Mutating a nanobody against a mycoredoxin

The target was a mycoredoxin, a small redox protein, from a Chloroflexota bacterium.

Target sequence: MSNGIMMYSTTWCPDCRTAKRVFKEEQIAYTEIDIEKDESARDLVVKLNGGNQVVPTIVFPDGSMLAEPSAAVLKEKIASLR

The binder was a nanobody (VHH) of 118 residues.

Starting sequence: QVQLVESGGGLVQAGGSLRLSCAASGSDSIMEIVGWYRQAPGKQRDFLAVINRGGITNYADSVKGRFTISRDNAKNTAYLQMNSLKVEDTAVYYCAALVNSPNPGAYWGQGTQVTVSS

Modelled complex:
Amino acid sequence: MSNGIMMYSTTWCPDCRTAKRVFKEEQIAYTEIDIEKDESARDLVVKLNGGNQVVPTIVFPDGSMLAEPSAAVLKEKIASLR
Amino acid sequence: QVQLVESGGGLVQAGGSLRLSCAASGSDSIMEIVGWYRQAPGKQRDFLAVINRGGITNYADSVKGRFTISRDNAKNTAYLQMNSLKVEDTAVYYCAALVNSPNPGAYWGQGTQVTVSS
């Protein structure tokens, strides 16, 4: 089953604010997980990213992943999934 | 509610192999990122390997070359192939996953015992 977009974030993440703005502008639903409030989620994301806590980390329905994308990169990715 | 279930544990002789499986319950539950961990008695839990839906992996140095993480997205299942097992690999093995579901977040399995005899 393919679900929507997952965003792993922290509460005070400026780059996460950029991603949220793009999602709102593009009318894209997403699920957000705050990795400061879920230690196990944080460990999985950190281990996958090679030991760095990179936020936002965004996972798309096709299984692909973007870390800290610019607004332009994120918009291009969304367009490719339409 | 999401539950992760490990299977494939058991007793094996040193030098042998085992394949562990981790599956998520629930039709709406997709494991986005899956990790394997283990904990021996009296020791802290150790990270072993991680994989995402796209097949990106990472391994702890202690198991690199002996353990291989993989997944079958159609079955929503992840695997840990363990080769060249040593007595010191004896532990309870746990999967953990970031699950995309109506209740998203990290979930843990109950654990499966692996015992390596000399």

The site on the target centred on a helix bearing S40, A41, D43, L44, K47 and L48. Beside it lay strand residues, including M6, Y8, T31, I33, V59, G63 and M65, and loop residues such as N3, D38 and P61. The nanobody met this surface with its three CDR loops and with framework residues Y37, F47 and W108. Numbering runs sequentially along each chain, without an antibody scheme.

All structures and binding outcomes here were computed, not measured. Each candidate was made from the working design, the best so far, and compared with it.

1. E32→N, in CDR1, gave a predicted gain. Both the glutamate and the asparagine lay against target M6, while binder I30 lost its contact with target S2. The contacts did not explain the gain, though a shorter, neutral side chain may have suited the nonpolar methionine better than a charged one. This candidate became the working design.

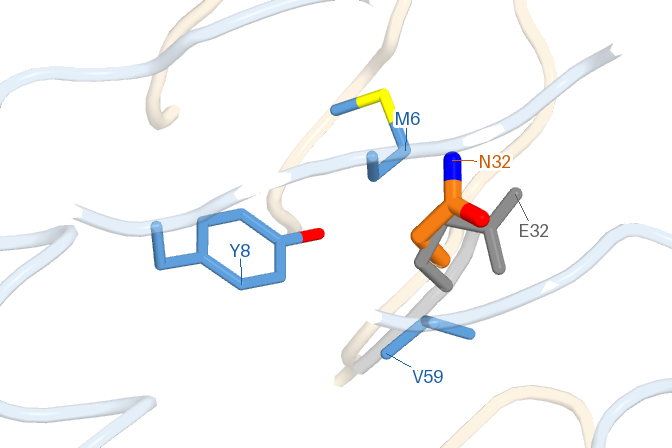
E32→N near target M6, Y8 and V59, with the old side chain in gray, the new one in orange and target residues in blue. Throughout, dashed lines are the polar contacts of just the one model drawn; some don't hold up in repeat predictions, and the text doesn't count them.

2. L98→R, in CDR3, made computed binding go down sharply. The leucine had rested on a hydrophobic patch formed by target Y8, A41 and L44, and with arginine no reliable complex emerged. Burying a charge without a partner is costly, which probably made this patch a poor home for it.

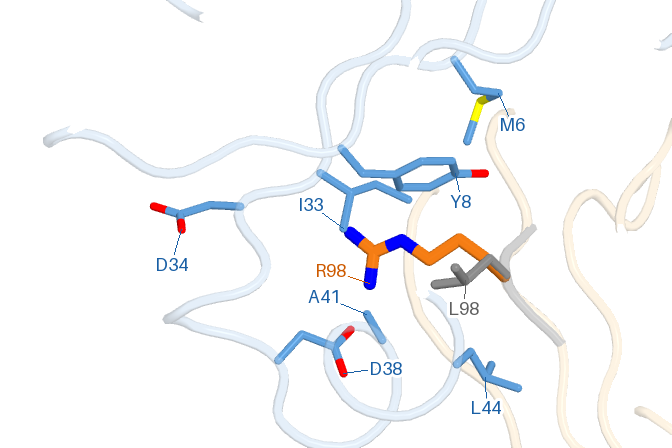
L98→R overlaid on the earlier design's pose, with target Y8, A41 and L44.

3. N100→L, also in CDR3, was inferior by the score. Asparagine and leucine both touched target M6, so the contacts offered no clear reason. Placing a greasier residue beside a methionine was evidently not enough to help.

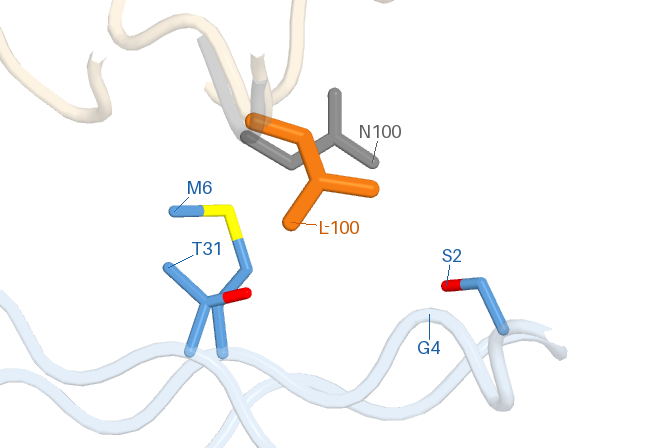
N100→L with target S2, G4, M6 and T31.

4. With N58→I, in CDR2, the modelled interface deteriorated badly. The asparagine had hydrogen-bonded to the backbone of target K47 and L48, at the end of the helix, whereas the mutant could not be placed with confidence. An isoleucine side chain cannot make such bonds, and their loss was the likely cause.

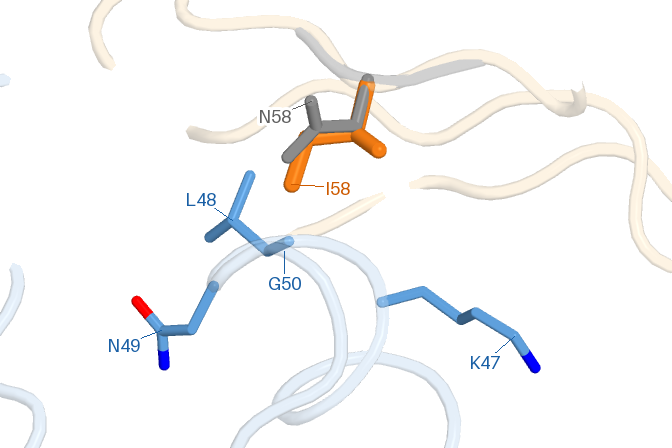
N58→I set onto the earlier design's pose, beside target K47, L48, N49 and G50.

5. I33→L, in CDR1, brought a large predicted loss. The binder's isoleucine had nestled against target Y8, L44 and L48; with leucine, the binding mode became uncertain. The two residues share size and hydrophobicity but branch at different carbons, which suggested that exact shape mattered here.

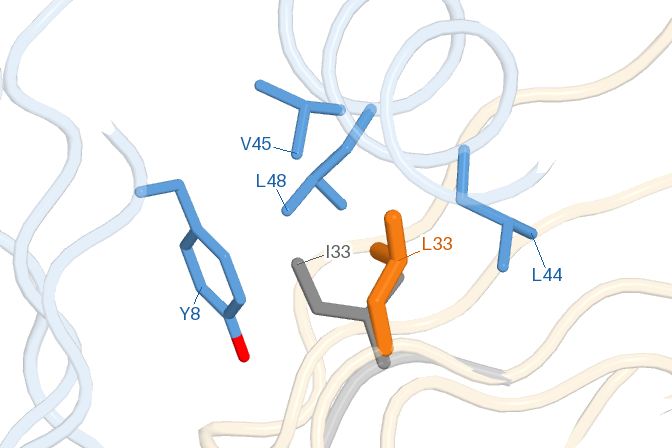
Binder I33→L superimposed on the earlier design's pose, with target Y8, L44, V45 and L48.

6. G54→R, in CDR2, was predicted to weaken binding greatly. The glycine had shared a main-chain hydrogen bond with target G63, and the arginine version had no dependable docking. A long, charged side chain may have been hard to accommodate where the two backbones came so close.

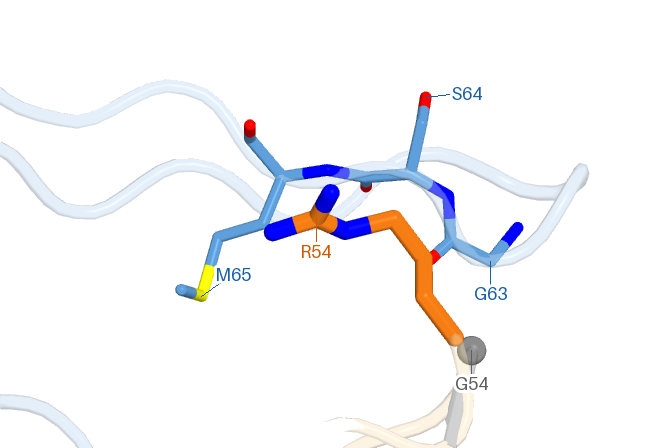
G54→R laid over the earlier design's pose, next to target G63, S64 and M65.

7. G105→N, in CDR3, was far inferior by the score. The glycine had only grazed target I33 and D38, yet replacing it left the complex poorly defined. Such light contacts explained little; perhaps the loop needed glycine's backbone freedom or had no room for a side chain.

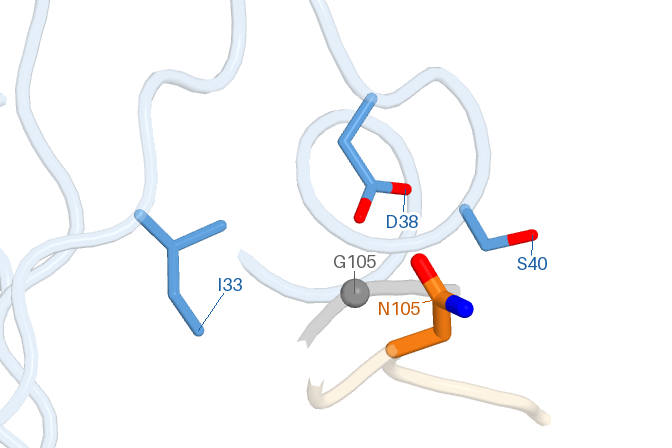
G105→N with target I33, D38 and S40.

8. A96→M, at the base of CDR3, left computed binding about level. Alanine had just brushed target L44, while methionine lay against both S40 and L44. Elsewhere, binder N32 gained a hydrogen bond to target Y8 and a contact with V59, and binder V50 reached target L44, but binder N58 lost its bond to the target's L48 backbone. The added contacts brought no net benefit, and the mutation was not kept.

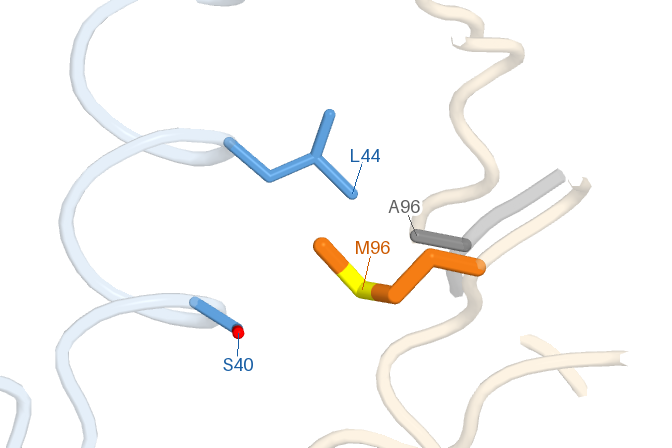
A96→M with target S40 and L44.

9. For I33→D in the binder, computed binding went down steeply. The isoleucine's fit against target Y8, L44 and L48 gave way to an unreliable model. Aspartate presumably both lacked the required shape and put a negative charge on a nonpolar surface.

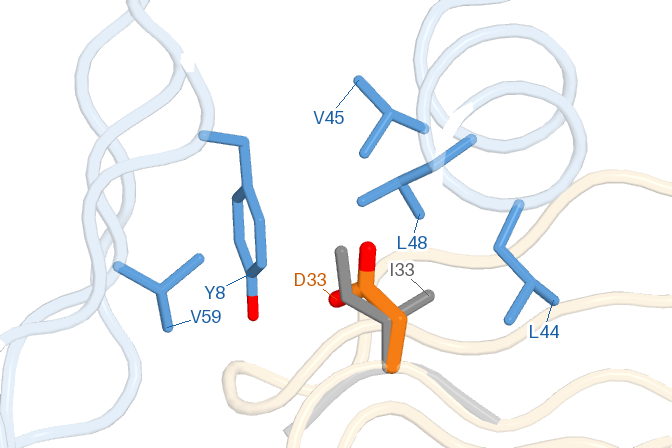
Binder I33→D placed on the earlier design's pose, among target Y8, L44, L48 and V59.

10. A large predicted loss followed P104→V, in CDR3. The proline had sat on the target strand carrying T31 and I33, and no convincing arrangement was found with valine. Valine is similar in size but lacks the ring that restrains the backbone, so the loop may have lost a useful shape.

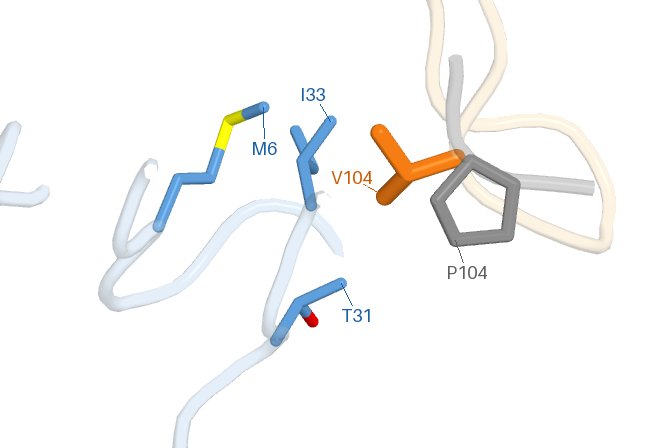
P104→V with target M6, T31 and I33.

11. P104→I also made the modelled interface deteriorate severely. This time a complex could be modelled: isoleucine kept proline's contact with target I33 but not with T31, and binder N58 lost its bond to the target's L48 backbone. Together with the valine result, this suggested that hydrophobic bulk could not stand in for the ring.

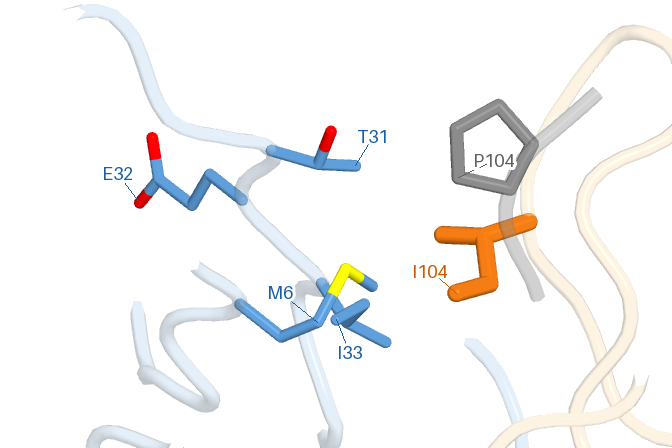
P104→I with target M6, T31, E32 and I33.

12. G54→N was neither superior nor inferior by the score. The main-chain hydrogen bond to target G63 disappeared, and the asparagine leaned on G63 and S64 instead. Glycine was therefore replaceable, and arginine's trouble more likely lay in its length or charge. The working design retained G54.

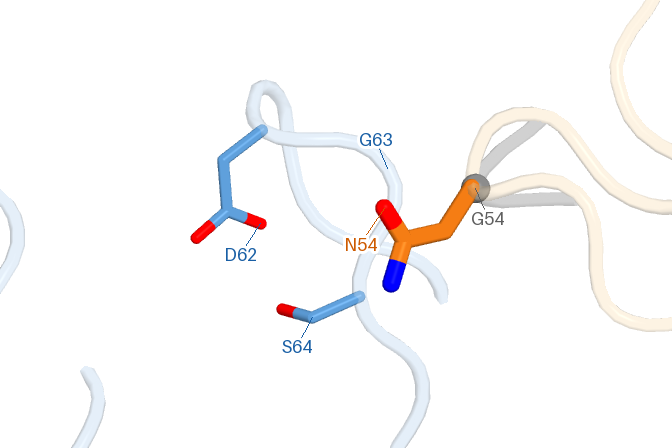
G54→N with target D62, G63 and S64.

13. G105→D was predicted to weaken binding drastically. Glycine's faint contacts with target I33 and D38 were replaced by no trustworthy pose. Repulsion from D38 may have contributed, but neutral asparagine had also fared badly, so crowding or backbone strain was the simpler inference.

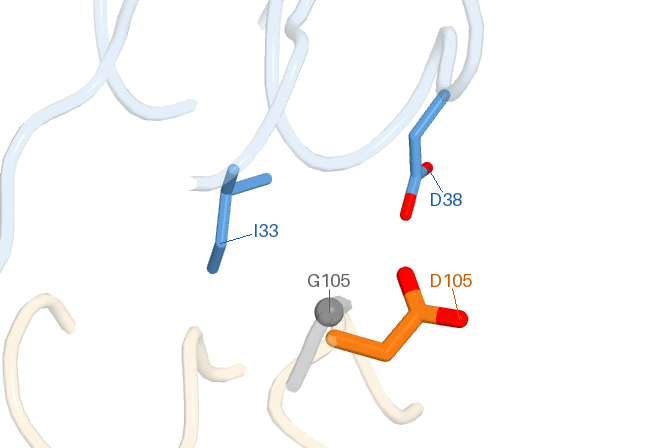
G105→D with target I33 and D38.

14. With L98→I, the modelled interface improved. Isoleucine met the same target residues as leucine, Y8, A41 and L44, and binder N32 gained a hydrogen bond to target Y8. That bond had also appeared with A96→M without a net gain, so it was unlikely to be the whole reason; the branching of isoleucine may have fitted the patch more snugly. The mutation joined E32→N in the working design.

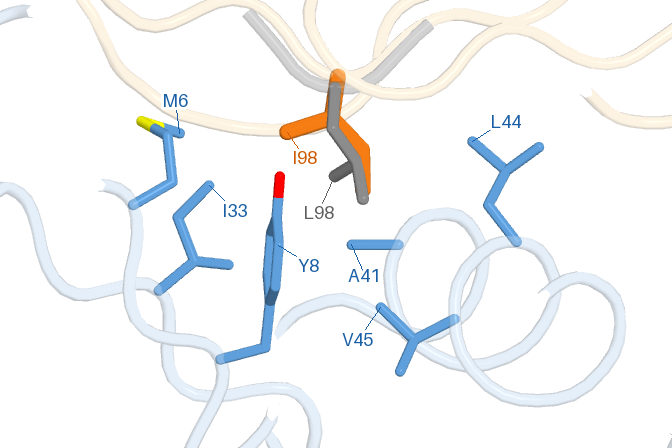
L98→I with target M6, Y8, A41 and L44.

15. The binder mutation I33→K was greatly inferior by the score. Where isoleucine had engaged target Y8, L44 and L48, lysine yielded no well-determined complex. A flexible chain with a positive tip seemed to suit this nonpolar cluster no better than aspartate had.

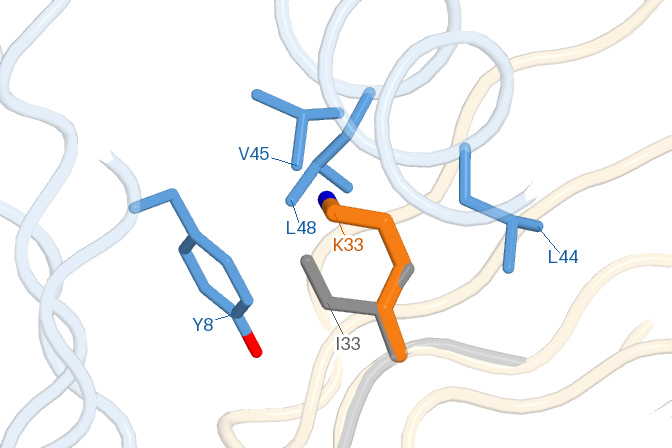
Binder I33→K overlaid on the earlier design's pose, with target Y8, L44, V45 and L48.

16. Computed binding also went far down with I33→S in the binder. The model could no longer settle on a placement, and the small, polar serine would probably have left a gap against target Y8, L44 and L48. Since serine and leucine are uncharged, charge alone could not account for this position's sensitivity.

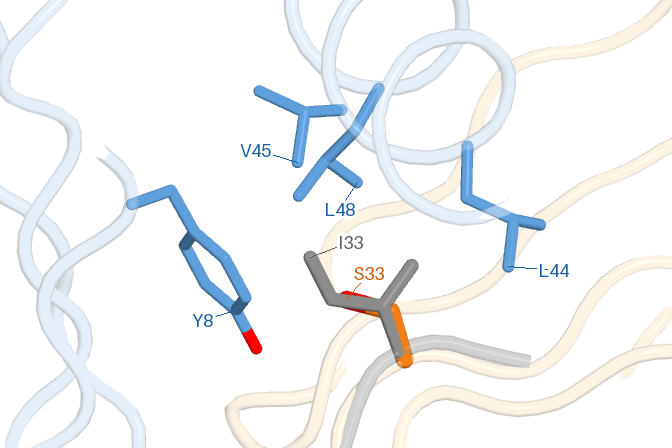
Binder I33→S set onto the earlier design's pose, facing target Y8, L44, V45 and L48.

17. R53→G, in CDR2, produced a predicted loss. The arginine had lightly touched target G4, P61 and G63, and glycine kept only the slight contact with G63. Those peripheral contacts may have been useful, or a second glycine next to binder G54 may have made the loop too flexible.

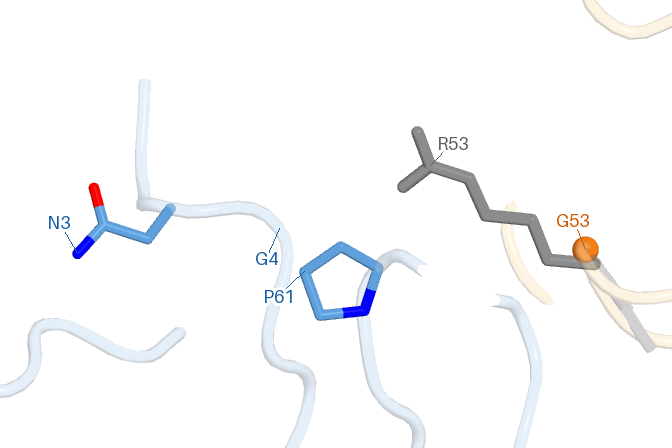
R53→G with target N3, G4 and P61.

18. N52→Q, in CDR2, was predicted to strengthen binding. Glutamine preserved asparagine's contact with target L48 and added a hydrogen bond to the backbone of target G63. Its extra methylene probably let the same amide group reach a new partner. This mutation was carried into the working design.

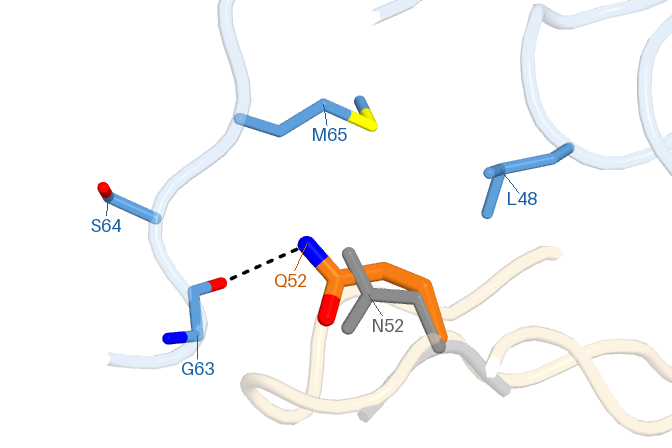
N52→Q with target L48, G63, S64 and M65.

19. Q52→F caused a heavy predicted loss. Glutamine had combined contact with target L48 and a bond to the G63 backbone, while the phenylalanine candidate had no credible pose. The ring could not supply that bond and may have been too bulky, despite the neighbouring leucine. The working design kept Q52.

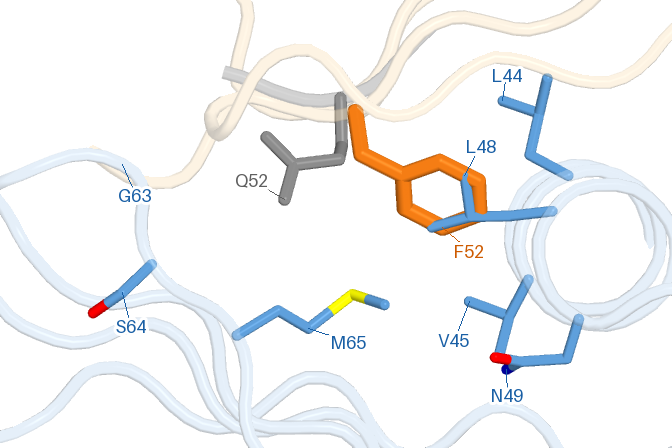
Q52→F superimposed on the earlier design's pose, with target L48, G63, S64 and M65.

The best design overall was candidate 18, carrying E32→N + N52→Q + L98→I. It was far superior to the starting nanobody by the score, and its interface was predicted with confidence.

Final sequence: QVQLVESGGGLVQAGGSLRLSCAASGSDSIMNIVGWYRQAPGKQRDFLAVIQRGGITNYADSVKGRFTISRDNAKNTAYLQMNSLKVEDTAVYYCAAIVNSPNPGAYWGQGTQVTVSS

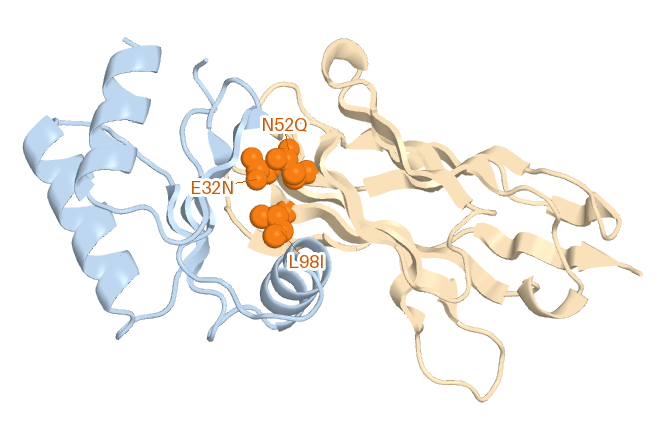
The whole final complex, with the target in pale blue, the binder in pale orange and the side chains that differ from the start as orange spheres.

On this target, the predictions favored closely fitted hydrophobic residues over the patch formed by Y8, A41, L44 and L48. Isoleucine was the preferred side chain at both binder positions 33 and 98. Position 33 accepted none of the replacements tried, not even leucine, and charge was disfavored at both.

Around that core, the predictions favored neutral amides on the binder: N32 to bond with target Y8 beside M6 and V59, Q52 to reach the target's G63 backbone, N58 to bond with the target's K47 backbone, and N100 against target M6. Hydrophobic replacements at 52, 58 and 100 all lowered computed binding. Binder Y37, A106 and W108 added hydrogen bonds to target D43, D38 and S40, respectively, though these positions were never varied.

The predictions also favored keeping binder P104 and G105, probably for loop shape, and R53 over glycine. Asparagine at binder position 54 and methionine at 96 were tolerated without benefit. The changes to avoid were charge in the hydrophobic core, long or bulky replacements at binder positions 52 and 54 such as phenylalanine and arginine, respectively, and loss of the CDR3 proline or its neighbouring glycine.